Q: How does a binder grip a helical surface where oily and aromatic side chains lie among charged ones? That is the problem posed by this site on the ribosomal subunit interface protein from Sphingobacteriaceae.

The target sequence: MTIQVNTDNHIDGKEDFASYIKDLFNEKLKRFDSHVTRIEVHLSDENAGRGGSDDKKCNIEARIENHDPIFASATSNEMHVAISDALQKIKTGIDRVLDKIKN

The starting design, a 70-residue minibinder: MREARRRRLERELARLRARARGLFNLIMSMLRQGKHGSPKGKREIFRIYDPEDELVQQMRAVRAQLRRLQ

Backbone model:
């Protein structure tokens, strides 16, 4: 599968963090490689240094062969939590789609 | 009862958040050291990610319980 990670211009962590997230998603979604063609991950900091309790956001789109794309998102005041929550949601969503196809 | 349970869950959430953040800070330190650039370094980072992720999943469960108490 192809994995693309897009970050907001204001997210610290630069290319190293985006590369790590790409490798993380490759590892954690590996079992779906035969059915999922593309994963797009969008990381944003909604407040960019302003106050706010849930200003980090992770959006995931999964493109599955012969099915409409599915989406998951999560917000948190910490980016790693938003990523983990969204990743768990997209894994659950893919499982549901594949369960329906297989029976 | 309800308020005492909420306070207990909030303390548990705070402990889980602090532990998970500590592991994430370790991952970020390893990235800054360039550990991500090799297969061995990637495996080392993923060994930290797995327990960090388990803590975040526990946080999610506690947050769900807190929502039910509202």

A: It has to cover the nonpolar patches while leaving the charges with partners or water. The binder's first helix lies against target F17, Y20 and H80, and its second reaches target L24 and V81 and the charged D23, K28 and D85. All structures and outcomes here are computed predictions, untested by experiment.

Q: What does Y49Q, in the second helix, do?

A: The calculation strongly favors it. Tyrosine rests against target L24 and K28, whereas glutamine fits against Y20 and L24 and hydrogen-bonds to K28. That lysine also switches its salt bridge from binder D50 to D53, and binder R60 replaces D53 in bonding to target S84. A slimmer, neutral polar side chain may better suit this border between oily and charged residues. The mutant becomes the best design so far, and Y49Q is carried forward.

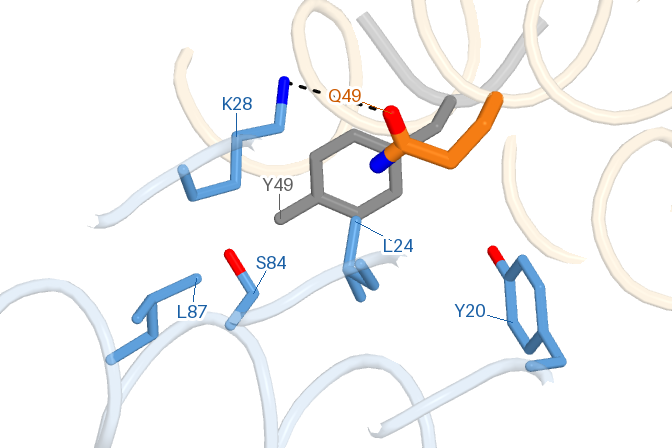
Y49Q, with the old side chain in gray, the new one in orange, and target Y20, L24, K28, S84 and L87 in blue. Dashes in these pictures mark polar contacts in a single prediction; the discussion ignores those that don't recur across predictions.

Q: And adding S38M, in the loop between the helices?

A: It is strongly disfavored. The serine has no lasting contact with the target, yet with methionine the binder cannot be placed reliably. The contacts do not explain why.

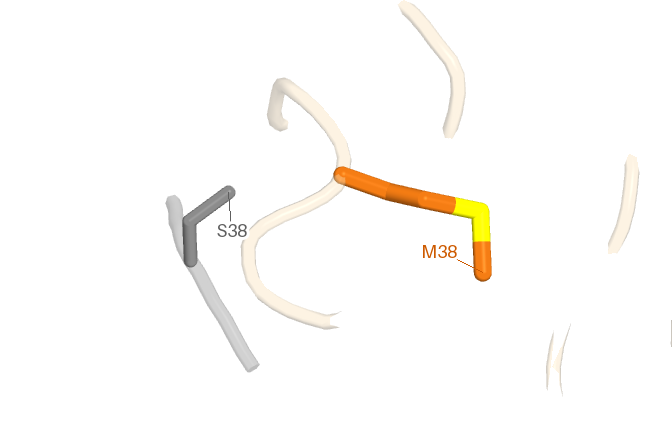
S38M laid onto the earlier design's pose, with no target residue near enough to draw.

Q: How does E52S fare in the second helix?

A: The calculation disfavors it by a wide margin. Glutamate lies against target H80 and hydrogen-bonds to it, while serine only grazes it. Serine is probably too short, and polar contacts gained by binder Q49, D50 and D53 do not compensate.

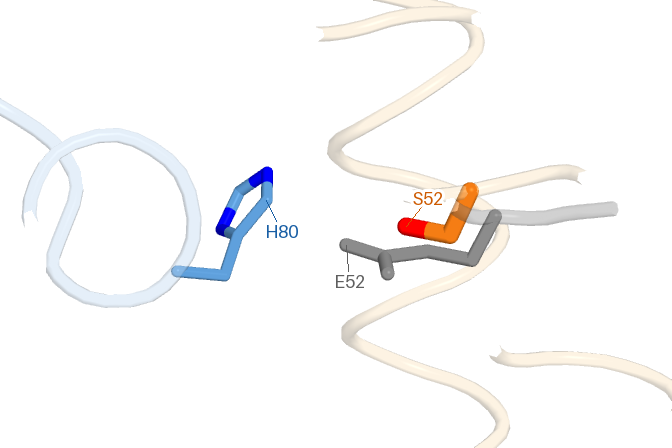
E52S beside target H80.

Q: What about H36K in the loop?

A: This mutant is heavily disfavored. Histidine touches target S19, Y20 and D23, hydrogen-bonding to S19 and D23. Lysine keeps those neighbors and forms a salt bridge with D23, but binder L31 loses target F17 and the second helix's polar pairings shift. An added salt bridge does not guarantee a better design.

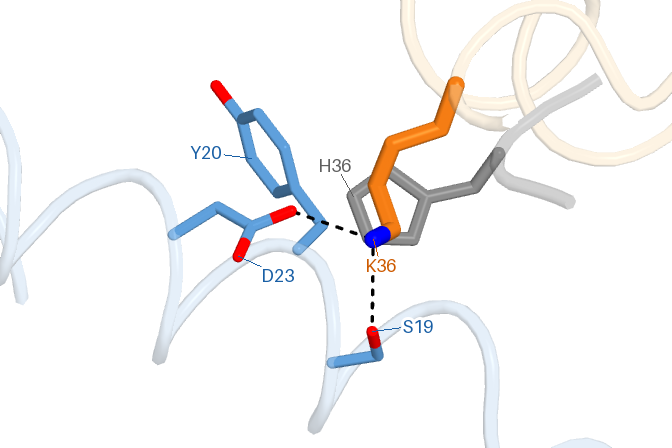
H36K with target S19, Y20 and D23.

Q: What happens with F24I, in the first helix?

A: It is strongly disfavored by the calculation. Phenylalanine spans target F17 and H80, while isoleucine reaches only H80. The broad ring seems necessary to touch both at once.

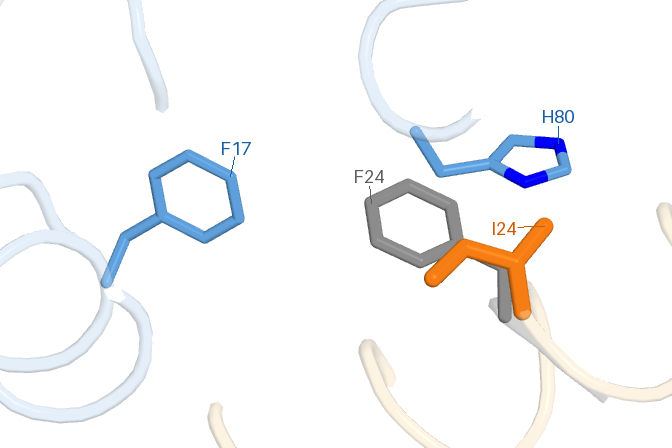
F24I with target F17 and H80.

Q: And V56A, in the second helix?

A: The calculation sharply disfavors it. Valine sits against target V81 and S84, but alanine merely brushes S84, and binder E52 loses its hydrogen bond to target H80. Removing two methyl groups probably loosens the local fit.

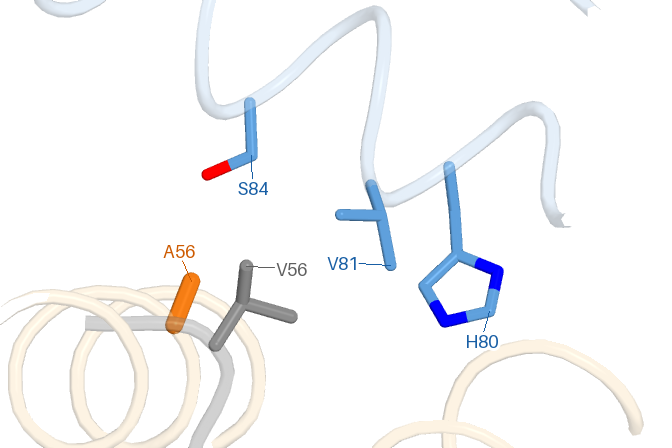
V56A near target H80, V81 and S84.

Q: How about R60M, one turn farther along?

A: That change is greatly disfavored. Arginine forms a salt bridge with target D85, hydrogen-bonds to S84 and leans on Q88. Methionine only rests against D85, offering length without the charge or hydrogen-bond donors that this polar patch appears to need.

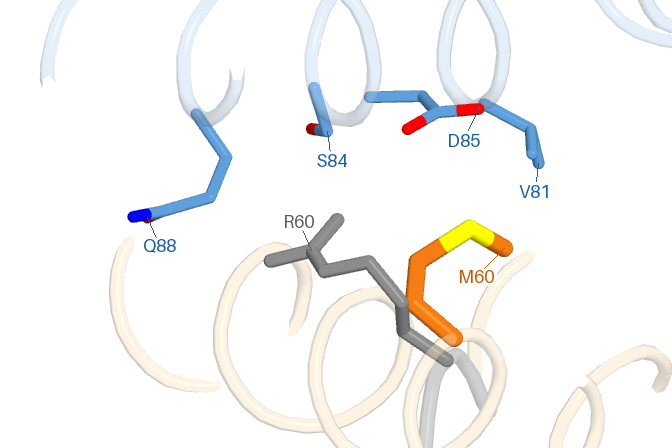
R60M among target V81, S84, D85 and Q88.

Q: What does E52P do?

A: It is strongly disfavored. Glutamate's hold on target H80 gives way to a complex with no dependable arrangement. Proline lacks a backbone NH and may disrupt the second helix.

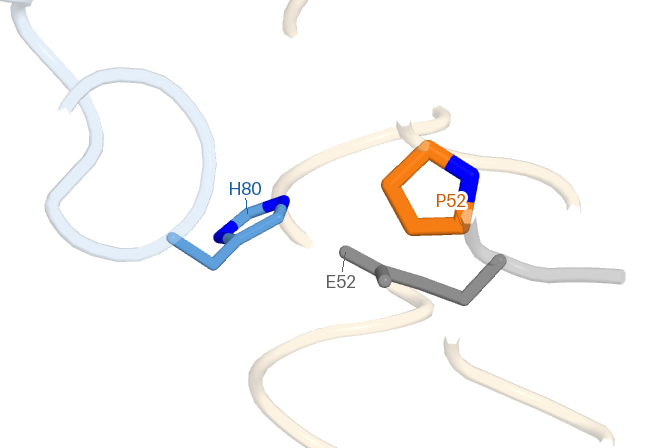
E52P shown with target H80.

Q: Back in the loop, what about H36L?

A: The calculation is essentially indifferent, so histidine stays. Leucine keeps contact with target S19 and Y20 but gives up the hydrogen bonds to S19 and D23, while binder D50 pairs with target K28. Those hydrogen bonds look dispensable, which suggests that lysine's trouble here lies in its charge or shape.

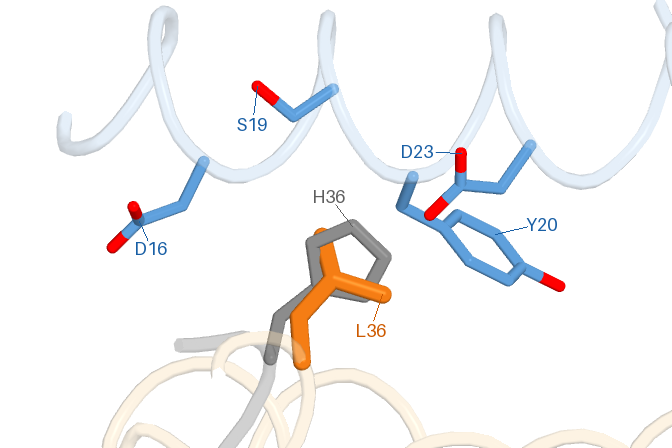
H36L near target D16, S19, Y20 and D23.

Q: How does R63A, late in the second helix, come out?

A: It is disfavored, though less severely than R60M. Arginine makes a salt bridge with target D85, and alanine has no stable contact. The missing charge pair is the likely cost.

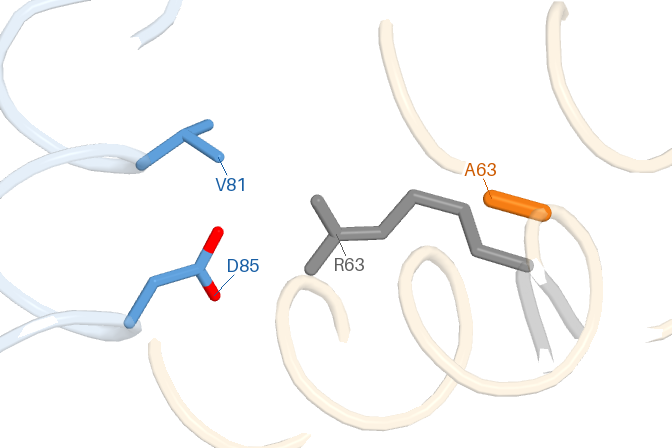
R63A with target V81 and D85.

Q: And R60N?

A: The calculation strongly disfavors this mutant. Asparagine hydrogen-bonds to target D85 but lacks arginine's salt bridge and its contacts with S84 and Q88. Farther away, binder L31 loses target F17, and binder H36 its bond to target S19. Taken with methionine, this suggests that position 60 needs reach and positive charge together.

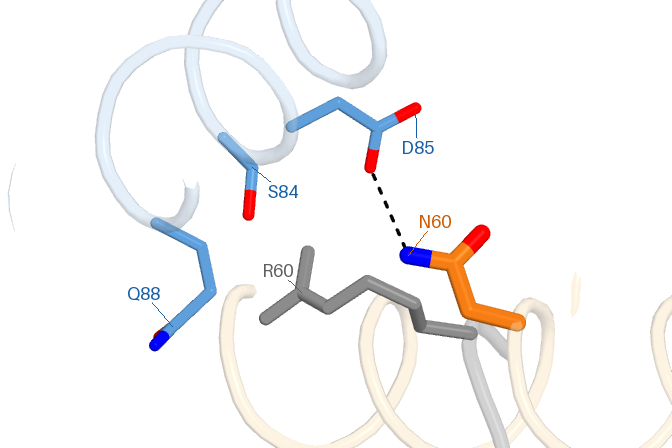
R60N beside target S84, D85 and Q88.

Q: What comes of L31M, in the first helix?

A: It is heavily disfavored. Leucine covers target F17 and Y20, whereas methionine shifts to S19 and Y20, and binder H36 loses its contacts with both of those. The longer, unbranched chain may crowd the loop aside.

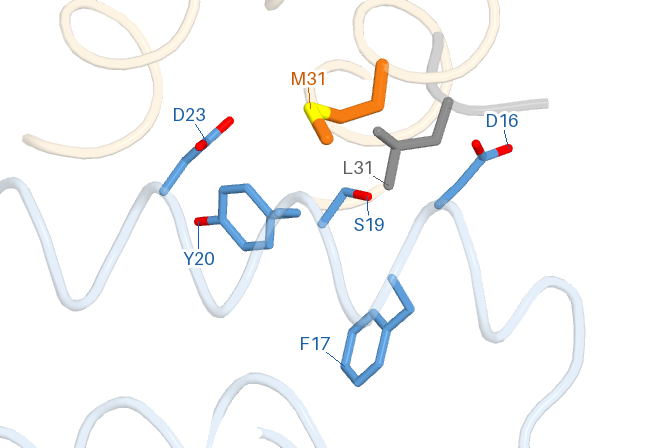
L31M among target D16, F17, S19, Y20 and D23.

Q: What about R17V, earlier in that helix?

A: The calculation disfavors it strongly. Arginine only skims target E78, valine makes no lasting contact, and binder H36 no longer nestles against target D23. Such small differences hardly explain so large an effect.

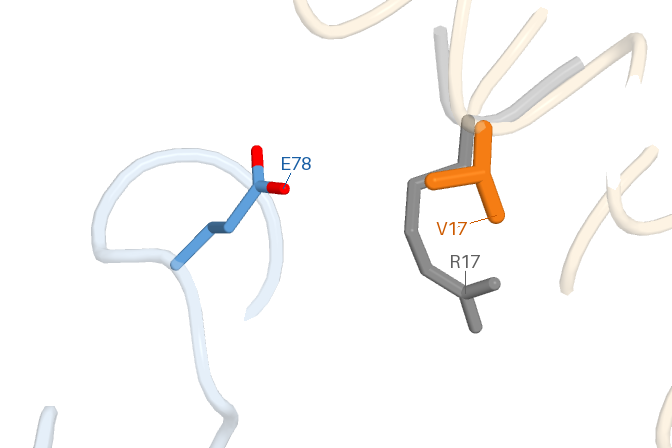
R17V with target E78.

Q: And A20L, a turn along the same helix?

A: This change is also strongly disfavored. Alanine lightly touches target H80, and with leucine no reliable placement of the binder emerges. There may be too little room for a larger side chain.

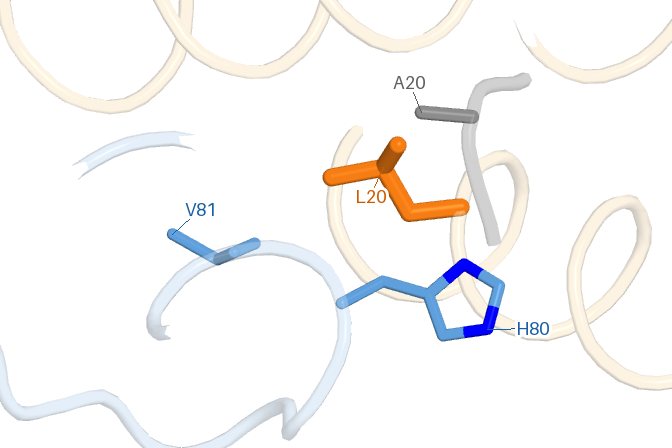
A20L near target H80 and V81.

Q: How does Q49D fare?

A: It is disfavored by a large margin. Glutamine lies against target Y20 and L24 and bonds to K28, but aspartate leaves the binder's position uncertain. Although an acid might seem a good match for lysine, a short, charged group could be costly to bury beside those nonpolar surfaces.

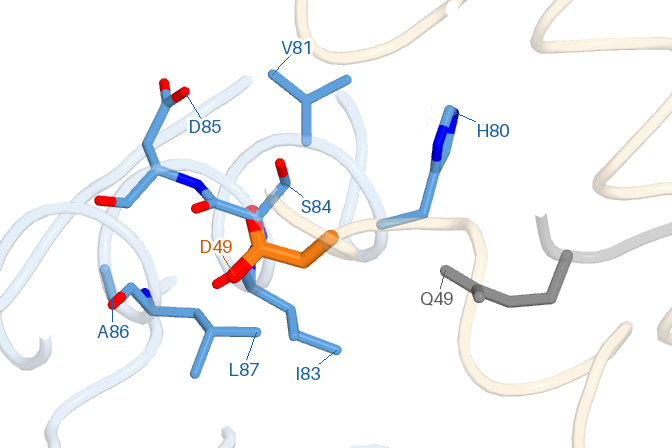
Q49D laid onto the earlier design's pose, with target residues including H80, S84 and L87.

Q: What does R17A do?

A: It is neither favored nor disfavored, and it is not carried forward. The glancing contact with target E78 disappears at no evident cost. Losing arginine therefore seems unlikely to explain R17V, and valine's poorer fit in helices is a more plausible cause.

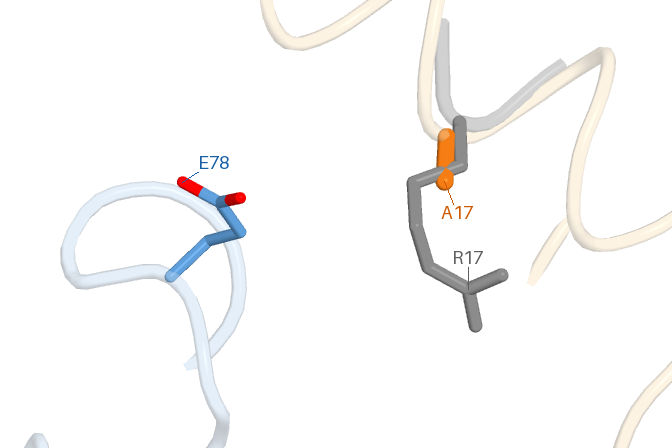
R17A with target E78.

Q: And Q49W?

A: The calculation heavily disfavors it. Tryptophan touches target L24, K28 and L87, but gives up glutamine's contact with Y20 and its hydrogen bond to K28. That lysine trades binder D53 for D50, and binder H36 loses target S19. As with the original tyrosine, a bulky ring seems to suit this spot less than a slender amide.

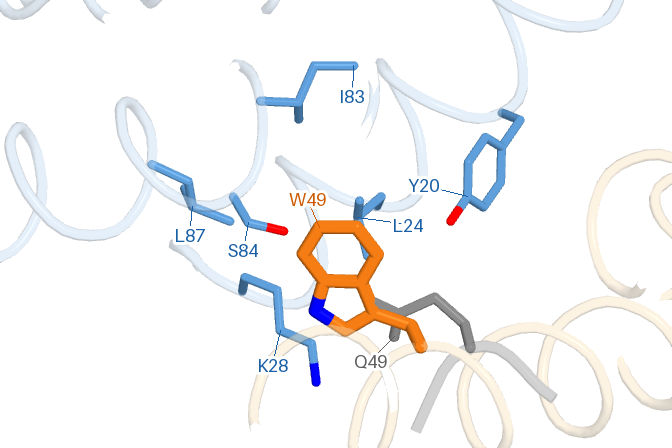
Q49W among target Y20, L24, K28, I83, S84 and L87.

Q: What happens with E52H?

A: It is favored by the calculation, and joins Y49Q in the best design so far. Like glutamate, histidine lies against target H80 and hydrogen-bonds to it. Elsewhere, binder H36 moves from target S19 to D16, binder K42 settles against target D23, and binder L31 loses target F17. A ring may fit H80 better while keeping the bond that serine lacks, though the gain could also come from those other shifts.

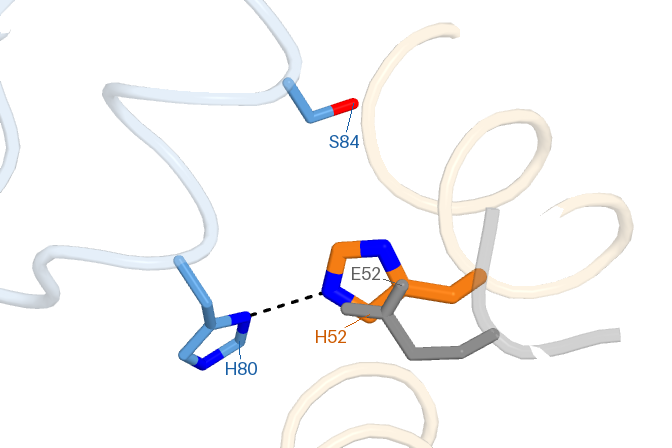
E52H beside target H80 and S84.

Q: On that background, how does S29A in the first helix do?

A: The calculation shows no real preference, so serine remains. Neither side chain makes steady contact with the target. Binder R60 loses its contact with target K89, with no apparent consequence.

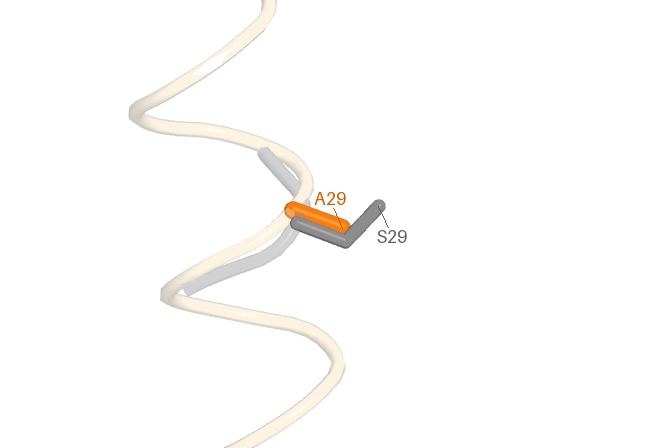
S29A, with no target residue close enough to show.

Q: Which design is best overall?

A: Y49Q+E52H, which the calculation strongly favors over the start and whose interface is predicted with confidence.

Its sequence: MREARRRRLERELARLRARARGLFNLIMSMLRQGKHGSPKGKREIFRIQDPHDELVQQMRAVRAQLRRLQ

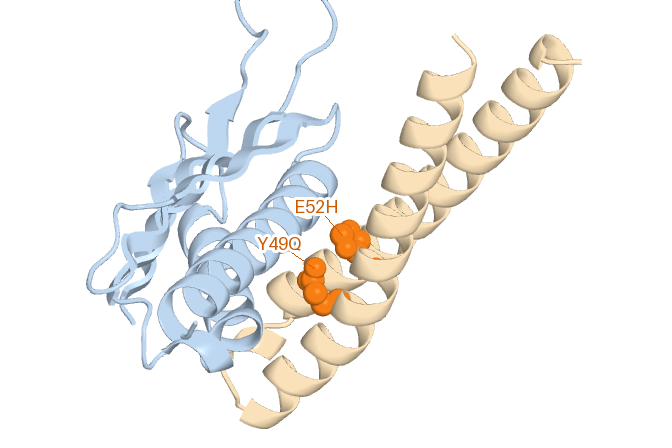
The whole final complex, with the target in pale blue, the binder in pale orange and the side chains of Y49Q+E52H as orange spheres.

Q: So what does this target want from a binder?

A: The predictions favor a closely fitted nonpolar center. Binder F24 spans target F17 and H80, binder L31 covers target Y20, and binder V56 sits on target V81 and S84. Even the nonpolar replacements tried at these positions are strongly disfavored. Binder I27, M28, I45, F46 and M59 add packing, though no mutant tests them.

Beside that center, the predictions favor side chains that both pack and hydrogen-bond. Binder Q49 ends up bonded to target Y20 and resting on L24, and binder H52 engages target H80. In the binder's loop, position 36 accepts histidine or leucine.

At the rim, arginine is preferred at binder positions 60 and 63. R63 pairs with target D85. R60 does so when its replacements are tried, but in the final design it lies against the like-charged target K89, so its role there is less certain. Binder R21, K42 and D50 form salt bridges with target E78, D23 and K28, respectively, and their individual worth is untested.

In the binder, the predictions argue against large rings or aspartate at 49, serine or proline at 52, lysine at 36 and leucine at 20. They also disfavor valine at 17 and methionine at 38, so a position with little or no target contact is not automatically free to change.